Mutating a nanobody against putative prefoldin subunit 2

This site on putative prefoldin subunit 2, from Pentapetalae, presents a binder with nonpolar and charged groups side by side. Leucine, valine, alanine and isoleucine side chains lie on helices next to an exposed strand edge, with glutamates and arginines around them. A binder has to cover the greasy surface without stripping water from polar groups that it cannot pair. All structures and outcomes here come from computation, and no affinity has been measured.

Target sequence: MAGKVEGDGKEPINEQAVANIYGAIRSEINQIYSKITELEMEVSEHSLVINAIQPLDPSRRCYRMIGGVLVERTIKEVLPAVQRNKEGLEEVIARLNEALEKKKKELVALHREFL

Starting nanobody (VHH): EVQLVESGGGLVQPGGSLRLSCAASGRTSSIYGMAWFRQAPGQEREFVAGIGWRVGIILYADSVRGRFTNSRDNSKNTLYLQMNSLRAEDTAVYYCAAATRFGLGLFESRKIYDYWGQGTLVTVSS

Backbone model:
Amino acid sequence: MAGKVEGDGKEPINEQAVANIYGAIRSEINQIYSKITELEMEVSEHSLVINAIQPLDPSRRCYRMIGGVLVERTIKEVLPAVQRNKEGLEEVIARLNEALEKKKKELVALHREFL
Amino acid sequence: EVQLVESGGGLVQPGGSLRLSCAASGRTSSIYGMAWFRQAPGQEREFVAGIGWRVGIILYADSVRGRFTNSRDNSKNTLYLQMNSLRAEDTAVYYCAAATRFGLGLFESRKIYDYWGQGTLVTVSS
Repeated sequence: MAGKVEGDGKEPINEQAVANIYGAIRSEINQIYSKITELEMEVSEHSLVINAIQPLDPSRRCYRMIGGVLVERTIKEVLPAVQRNKEGLEEVIARLNEALEKKKKELVALHREFL
Repeated sequence: EVQLVESGGGLVQPGGSLRLSCAASGRTSSIYGMAWFRQAPGQEREFVAGIGWRVGIILYADSVRGRFTNSRDNSKNTLYLQMNSLRAEDTAVYYCAAATRFGLGLFESRKIYDYWGQGTLVTVSS
């Protein structure tokens, strides 16, 4: 059975192109995960500050650093603001977890189709 | 572990100024808050000023509000205390403290701070 090998008559899938796409998706997954970890640390700091100031007299004065400017506030004013910031961070984390799950599904689909 | 080293203490006349520094090293990413406390002879340590490390909330004891300014330099992991209009009653050993434990109580309470520096002496005397 010489010379005319029909077993490879179809064009081969470009394995390097698929590998590059796979690597790009994996890199993006790692970036999302790293960002989630960073934001979770920031949420923890907000919780620490909330726990530390929540028992204080609501009229007690403090300062808040906003864009490099110190602004005098009371605990009554600051506590809800820190709580809202924490909630905002938690919402971003939730959206990043959704994006992470979407990227994981893209990776599985690529593996099933080409690998 | 976190290590804290204070510096900048000294002798100053009433009405004078000093700037204290607290250099933090080690696992500084675990710090959630930092504060200055002071202790005069025969007295308990008292809260002077505190700062949420990333949140940017600054709290002062009433006795120093308007005279002392707490600030930080993230590039050097350093907390500063600028002390102006110093009085004899400000004479004390000043301690830097860091909180790395989550969820433990009042911001001005010694209990939430699990790392402490060695202290730096400030003497205000004519």

Numbering runs sequentially along each chain and follows no antibody scheme. At the start, the binder's CDR2 lies along the target strand, with Gly56 and Ile58 making backbone hydrogen bonds to target Met65 and Tyr63. CDR3 rests against target Ala52, Pro55 and Leu56. Each round mutates the best design so far, called the reference, and is compared with it.

Round 1 tries R54T, and predicted affinity falls. In the reference, Arg54 of CDR2 lies against Glu45 on the target helix and forms a salt bridge with it. Threonine is short and uncharged, so it probably complements this acidic spot less well. The variant cannot be placed reliably, leaving its contacts unknown, and the starting design remains the reference.

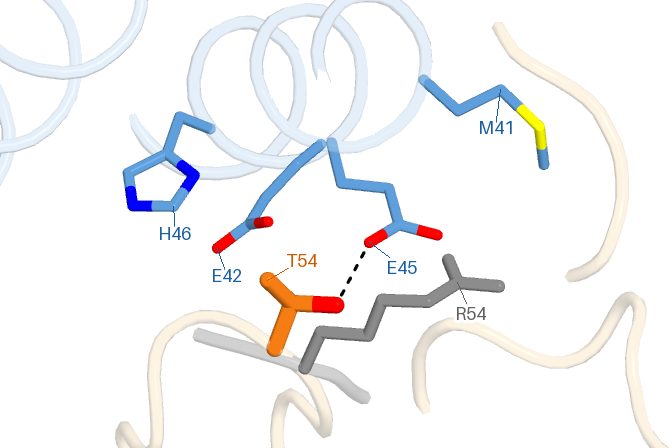
R54T near target Met41, Glu42, Glu45 and His46, with the old side chain in gray, the new one in orange and target residues in blue. Only one of the repeated predictions is pictured each time, with dashes for its possible hydrogen bonds; a bond that most other predictions lack is treated as absent in the text.

Round 2 combines I58K/G103I, and the design is far less likely to bind, by the model. Binder Ile58 pairs its backbone with target Tyr63, while Gly103 in CDR3 only grazes target Leu48. No trustworthy pose emerges for the variant. A charge beside the strand pairing could be costly, as could bulk at a flexible glycine, but the two cannot be separated. Both are dropped.

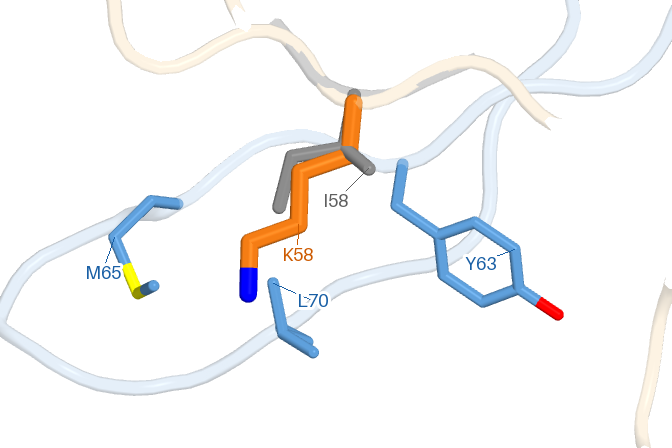
I58K near target Tyr63, Met65 and Leu70, with the variant laid onto the earlier design's pose.

Round 3, L104R/I112L, is predicted to be helpful. Both positions are in CDR3. Residue 104 has no lasting contact as either leucine or arginine. Ile112 has none either, but Leu112 settles against target Ala52, and binder Glu108 gains contact with target Leu56. Leucine's different branching may fit better over the small alanine, though neither mutation is tested alone. The pair becomes the reference.

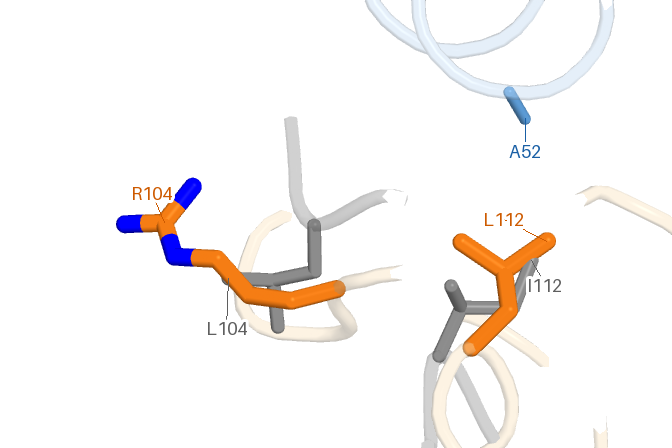
I112L and L104R, shown with target Ala52.

In round 4, W53R/L106F is expected to hurt. Trp53 in CDR2 has no steady partner in the reference, and arginine there only brushes target Glu45. In CDR3, Phe106 keeps leucine's contacts with target Pro55 and Leu56 and adds Ala52. These contacts do not explain the decline, and the pair is discarded.

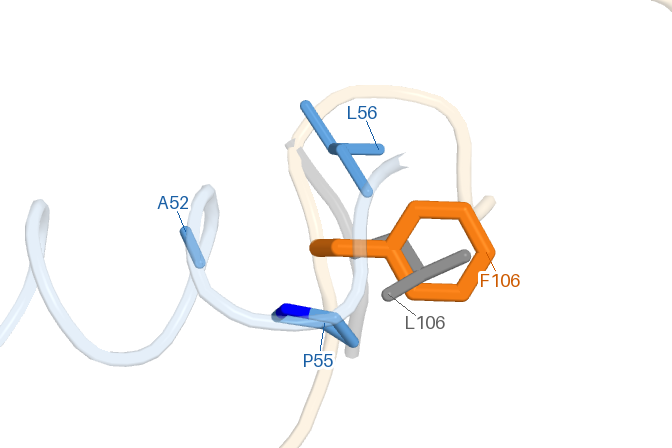
L106F with target Ala52, Pro55 and Leu56.

With L112R in round 5, predicted affinity falls. Leucine's packing on target Ala52 gives way to glancing contacts with Leu48, Asn51 and Ala52. The rest of CDR3 loosens too: Leu106 and Glu108 leave target Leu56, and Phe107 leaves target Ile53. A long cation seems poorly suited to this uncharged patch of helix, and Leu112 stays.

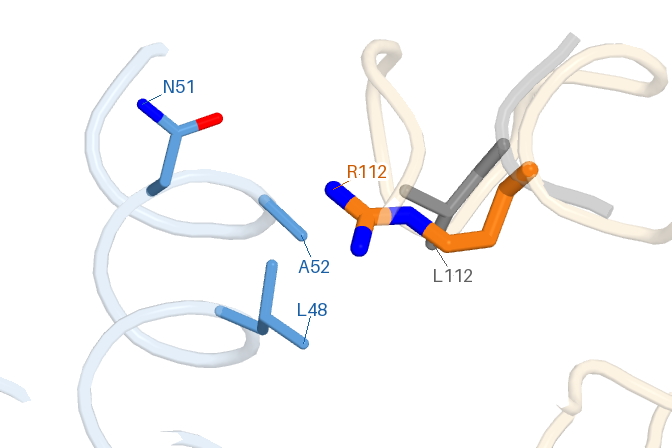
L112R with target Leu48, Asn51 and Ala52.

Round 6 makes V55T, which is predicted to be very harmful. Val55 in CDR2 sits among target His46, Val49 and Val82. Threonine keeps the first two and loses Val82. Binder Ile57 and Ile58 gain contacts along the strand, but Leu59 parts from target Arg60, and Leu106 and Glu108 from target Leu56. Since threonine has nearly valine's shape, the likely cost is a hydroxyl in a largely nonpolar recess. Valine is retained.

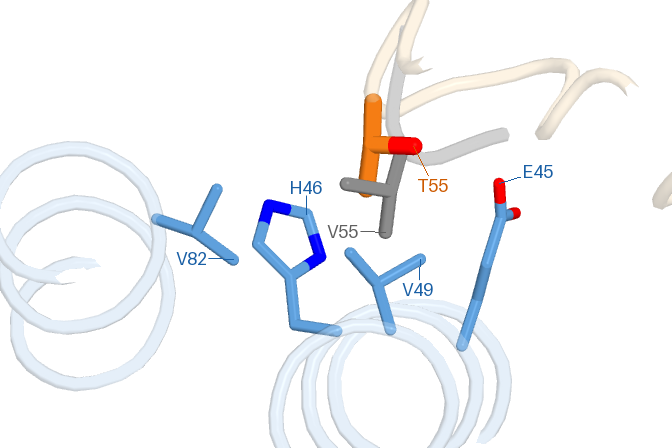
V55T among target Glu45, His46, Val49 and Val82.

Round 7 introduces R54K/I58F, and predicted affinity hardly moves. Lys54 lies against target Glu42 and Glu45 without arginine's salt bridge. Phe58 keeps the backbone bond to target Tyr63 and extends its packing from Leu70 to Tyr63 and Met65. A long positive side chain may be enough at 54, or a gain at 58 may offset a loss. The reference is unchanged.

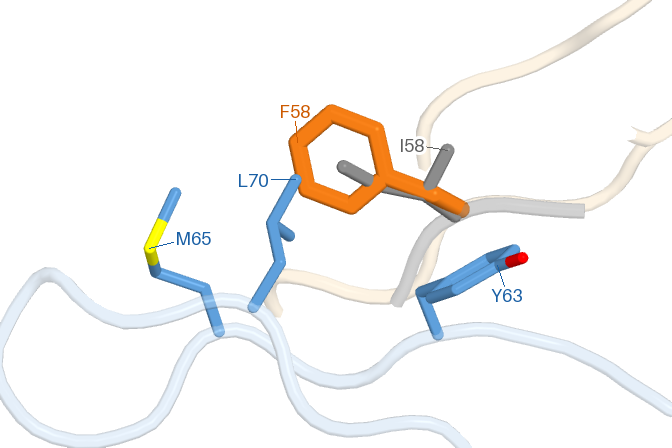
I58F with target Tyr63, Met65 and Leu70.

Round 8 tests S29F/R101L, and predicted affinity falls sharply. In CDR1, Ser29 skims target Met41, whereas Phe29 finds no steady partner. In CDR3, Leu101 packs against target Leu48, which arginine only grazed. Other contacts shift: binder Tyr32 leaves target Glu45 and Leu48, binder Phe102 reaches Glu45, and binder Leu106 trades Pro55 for Val49. This suggests a less favorable seating of the nanobody, and neither mutation is kept.

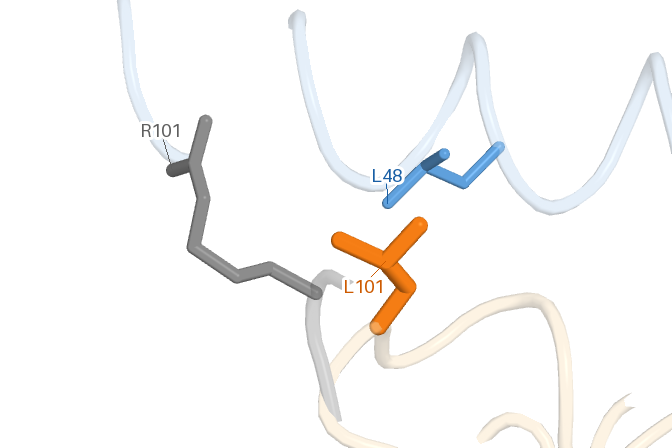
R101L beside target Leu48, with the old binder laid onto the new pose.

Round 9, I57N/E108Y, is expected to hurt badly. In the reference, binder Ile57 covers target Val78 and Val82, while binder Glu108 touches Leu56 and forms a salt bridge with Arg60. The variant has no dependable pose. Placing an amide against the valines and removing the charge opposite the arginine are both plausible causes. The reference stands.

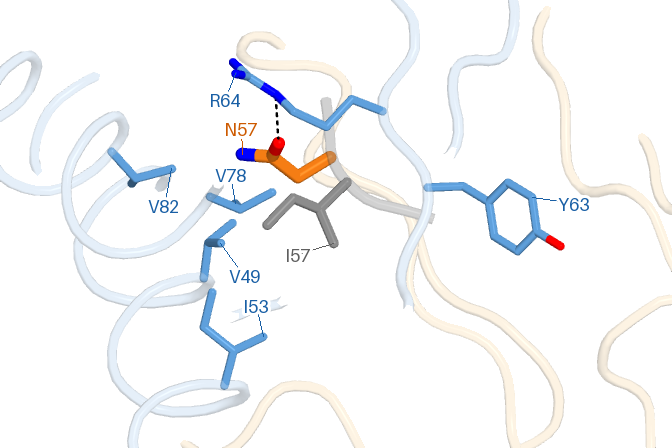
I57N with target Val49, Ile53, Tyr63, Arg64, Val78 and Val82.

In round 10, E108D makes the design more likely to bind, by the model. Aspartate preserves the salt bridge to target Arg60 and gives up glutamate's contact with Leu56. Being one methylene shorter, it may hold the same charge pair with less flexibility to lose. Asp108 is carried forward.

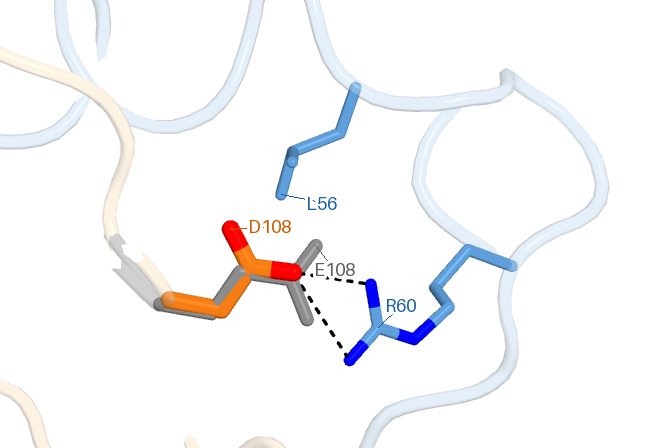
E108D with target Leu56 and Arg60.

Round 11 pairs Y32W/R54K and is predicted to be harmless, with no gain. Trp32 in CDR1 covers target Glu45, Leu48 and Val49, just as tyrosine does. Lys54 loses the salt bridge and scarcely reaches Glu45, while binder Val55 gains a backbone hydrogen bond to target Arg64. That salt bridge appears dispensable in this combination. The reference stays as it is.

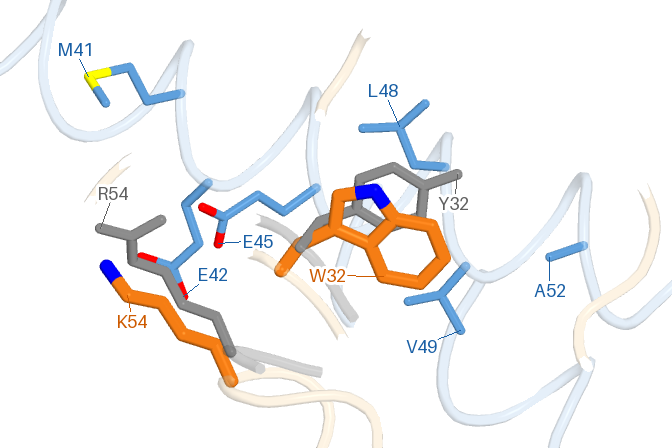
Y32W and R54K with target Met41, Glu42, Glu45, Leu48, Val49 and Ala52.

Round 12 brings G33I/L106S, and predicted affinity rises. Gly33 in CDR1 has no steady contact, and isoleucine there just reaches target Val49 and Ala52. Ser106 still rests on target Pro55 and Leu56, so that loop seems not to need a large nonpolar partner. Filling space by the helix, trimming bulk by the loop, or both could account for the gain. Both mutations enter the reference.

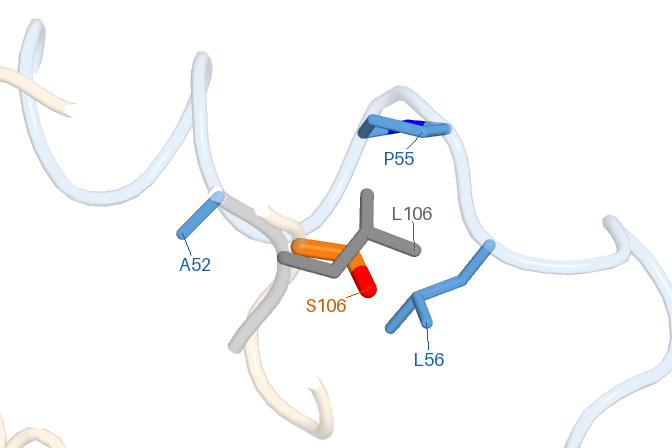
L106S with target Ala52, Pro55 and Leu56.

Round 13 tries I58L, leaving predicted affinity about level. Like isoleucine, leucine bonds through its backbone to target Tyr63 and leans on Leu70. A main-chain bond is available to either isomer, which probably explains the tolerance. The reference keeps Ile58.

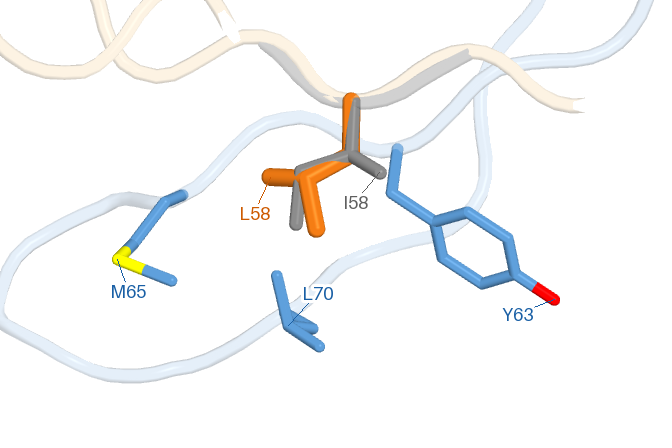
I58L with target Tyr63, Met65 and Leu70.

In round 14, Y32G/I58L is expected neither to help nor to hurt. Without its ring, binder residue 32 only skims target Glu45 and Leu48. Meanwhile binder Ile33 picks up Leu48, and Arg101 meets target Ser44. Leu58 keeps the strand contacts and adds packing on target Tyr63. Neighbors may be compensating for the missing tyrosine. The pair is not adopted.

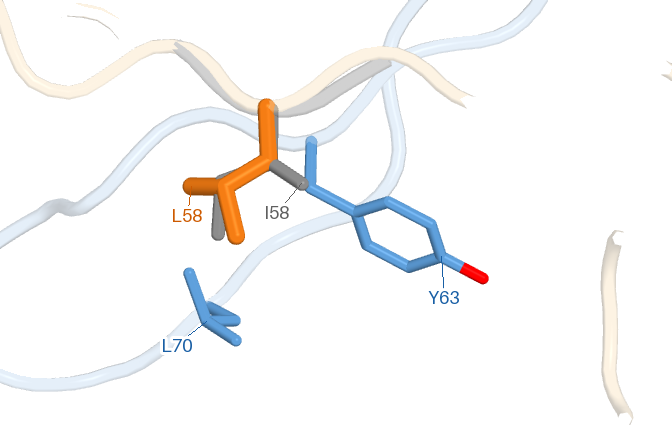
I58L with target Tyr63 and Leu70.

Round 15 gives W53I/I58L, about as likely to bind as the reference, by the model. Binder Trp53, which now lies on target Met65, becomes an isoleucine that brushes Glu45. Leu58 maintains the contacts with target Tyr63 and Leu70. The tryptophan's packing appears to add little, and the reference holds.

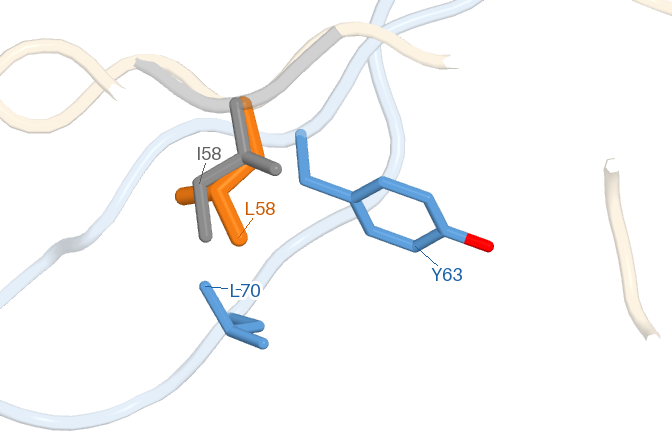
I58L beside target Tyr63 and Leu70.

Round 16 takes Y32W alone, and it is predicted to be neutral. The larger ring spreads from target Glu45 and Leu48 onto Val49 and Ala52, while binder Leu59 loses target Cys62. Wider coverage of the helix brings no evident net benefit, so Tyr32 remains.

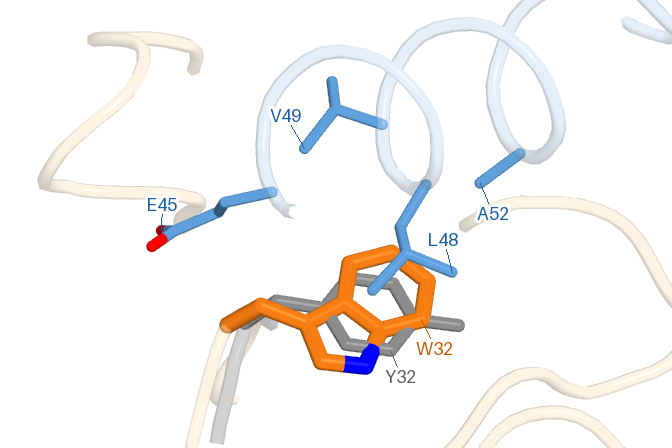
Y32W with target Glu45, Leu48, Val49 and Ala52.

Round 17 makes F102Y, with little change in predicted affinity. Phe102 in CDR3 packs against target Leu48 and Asn51, whereas tyrosine holds no steady contact. That packing is therefore probably a minor contribution. The mutation is not carried forward.

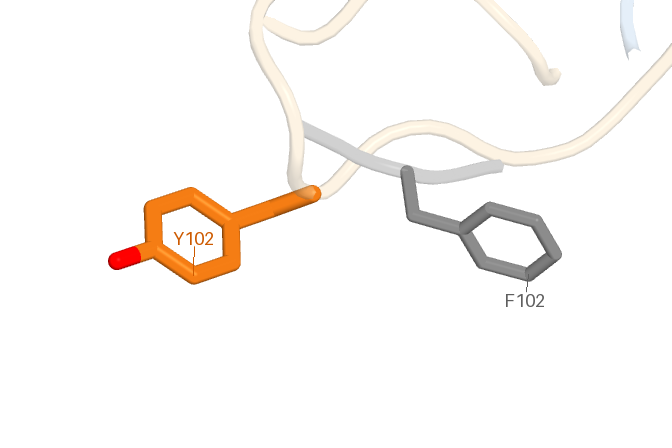
F102Y with the old binder laid onto the new pose and no target residue near enough to draw.

The best design is the reference from round 12, carrying G33I/L104R/L106S/E108D/I112L. It is far more likely to bind than the start, by the model, and its interface is predicted with confidence.

Final sequence: EVQLVESGGGLVQPGGSLRLSCAASGRTSSIYIMAWFRQAPGQEREFVAGIGWRVGIILYADSVRGRFTNSRDNSKNTLYLQMNSLRAEDTAVYYCAAATRFGRGSFDSRKLYDYWGQGTLVTVSS

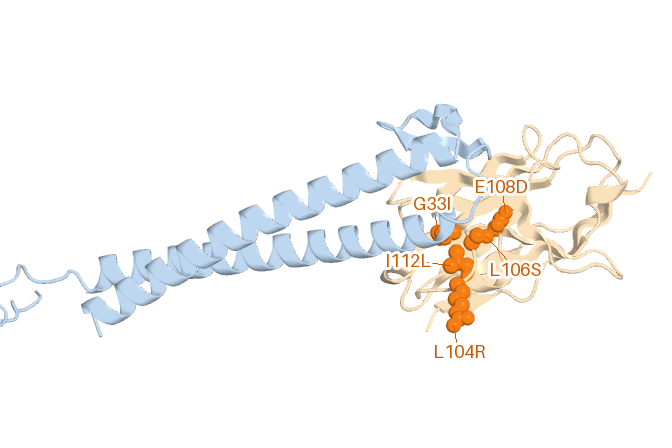
The whole final complex, with the target in pale blue, the binder in pale orange and side chains that differ from the start as orange spheres.

The predictions favor a binder anchored by CDR2, with the backbones of Gly56 and Ile58 paired to target Met65 and Tyr63 and nonpolar side chains alongside. The clearest preference is for valine at 55, against target His46, Val49 and Val82. Binder Ile57 finishes against target Ile53 and Cys62, and position 58 accepts isoleucine, leucine or, in the one pairing tried, phenylalanine.

Around this core, they favor complementary charges: a long positive side chain at 54 near target Glu42 and Glu45, and aspartate over glutamate at 108 opposite target Arg60. Framework Tyr60 and Arg65 of the binder also meet target Tyr63 and Glu72, but are never varied. In CDR3, Phe107 covers target Ala52 and Ile53, and leucine is preferred to arginine at 112. Ile33, Arg104 and Ser106 are supported only as members of pairs, while positions 32, 53 and 102 tolerate some change without gain.

The predictions argue against threonine at 54 or 55 and arginine at 112. Less directly, they disfavor polar or charged side chains at 57 and 58, along with the pairs W53R/L106F and S29F/R101L. Larger rings that merely touch more of the target bring no predicted advantage here.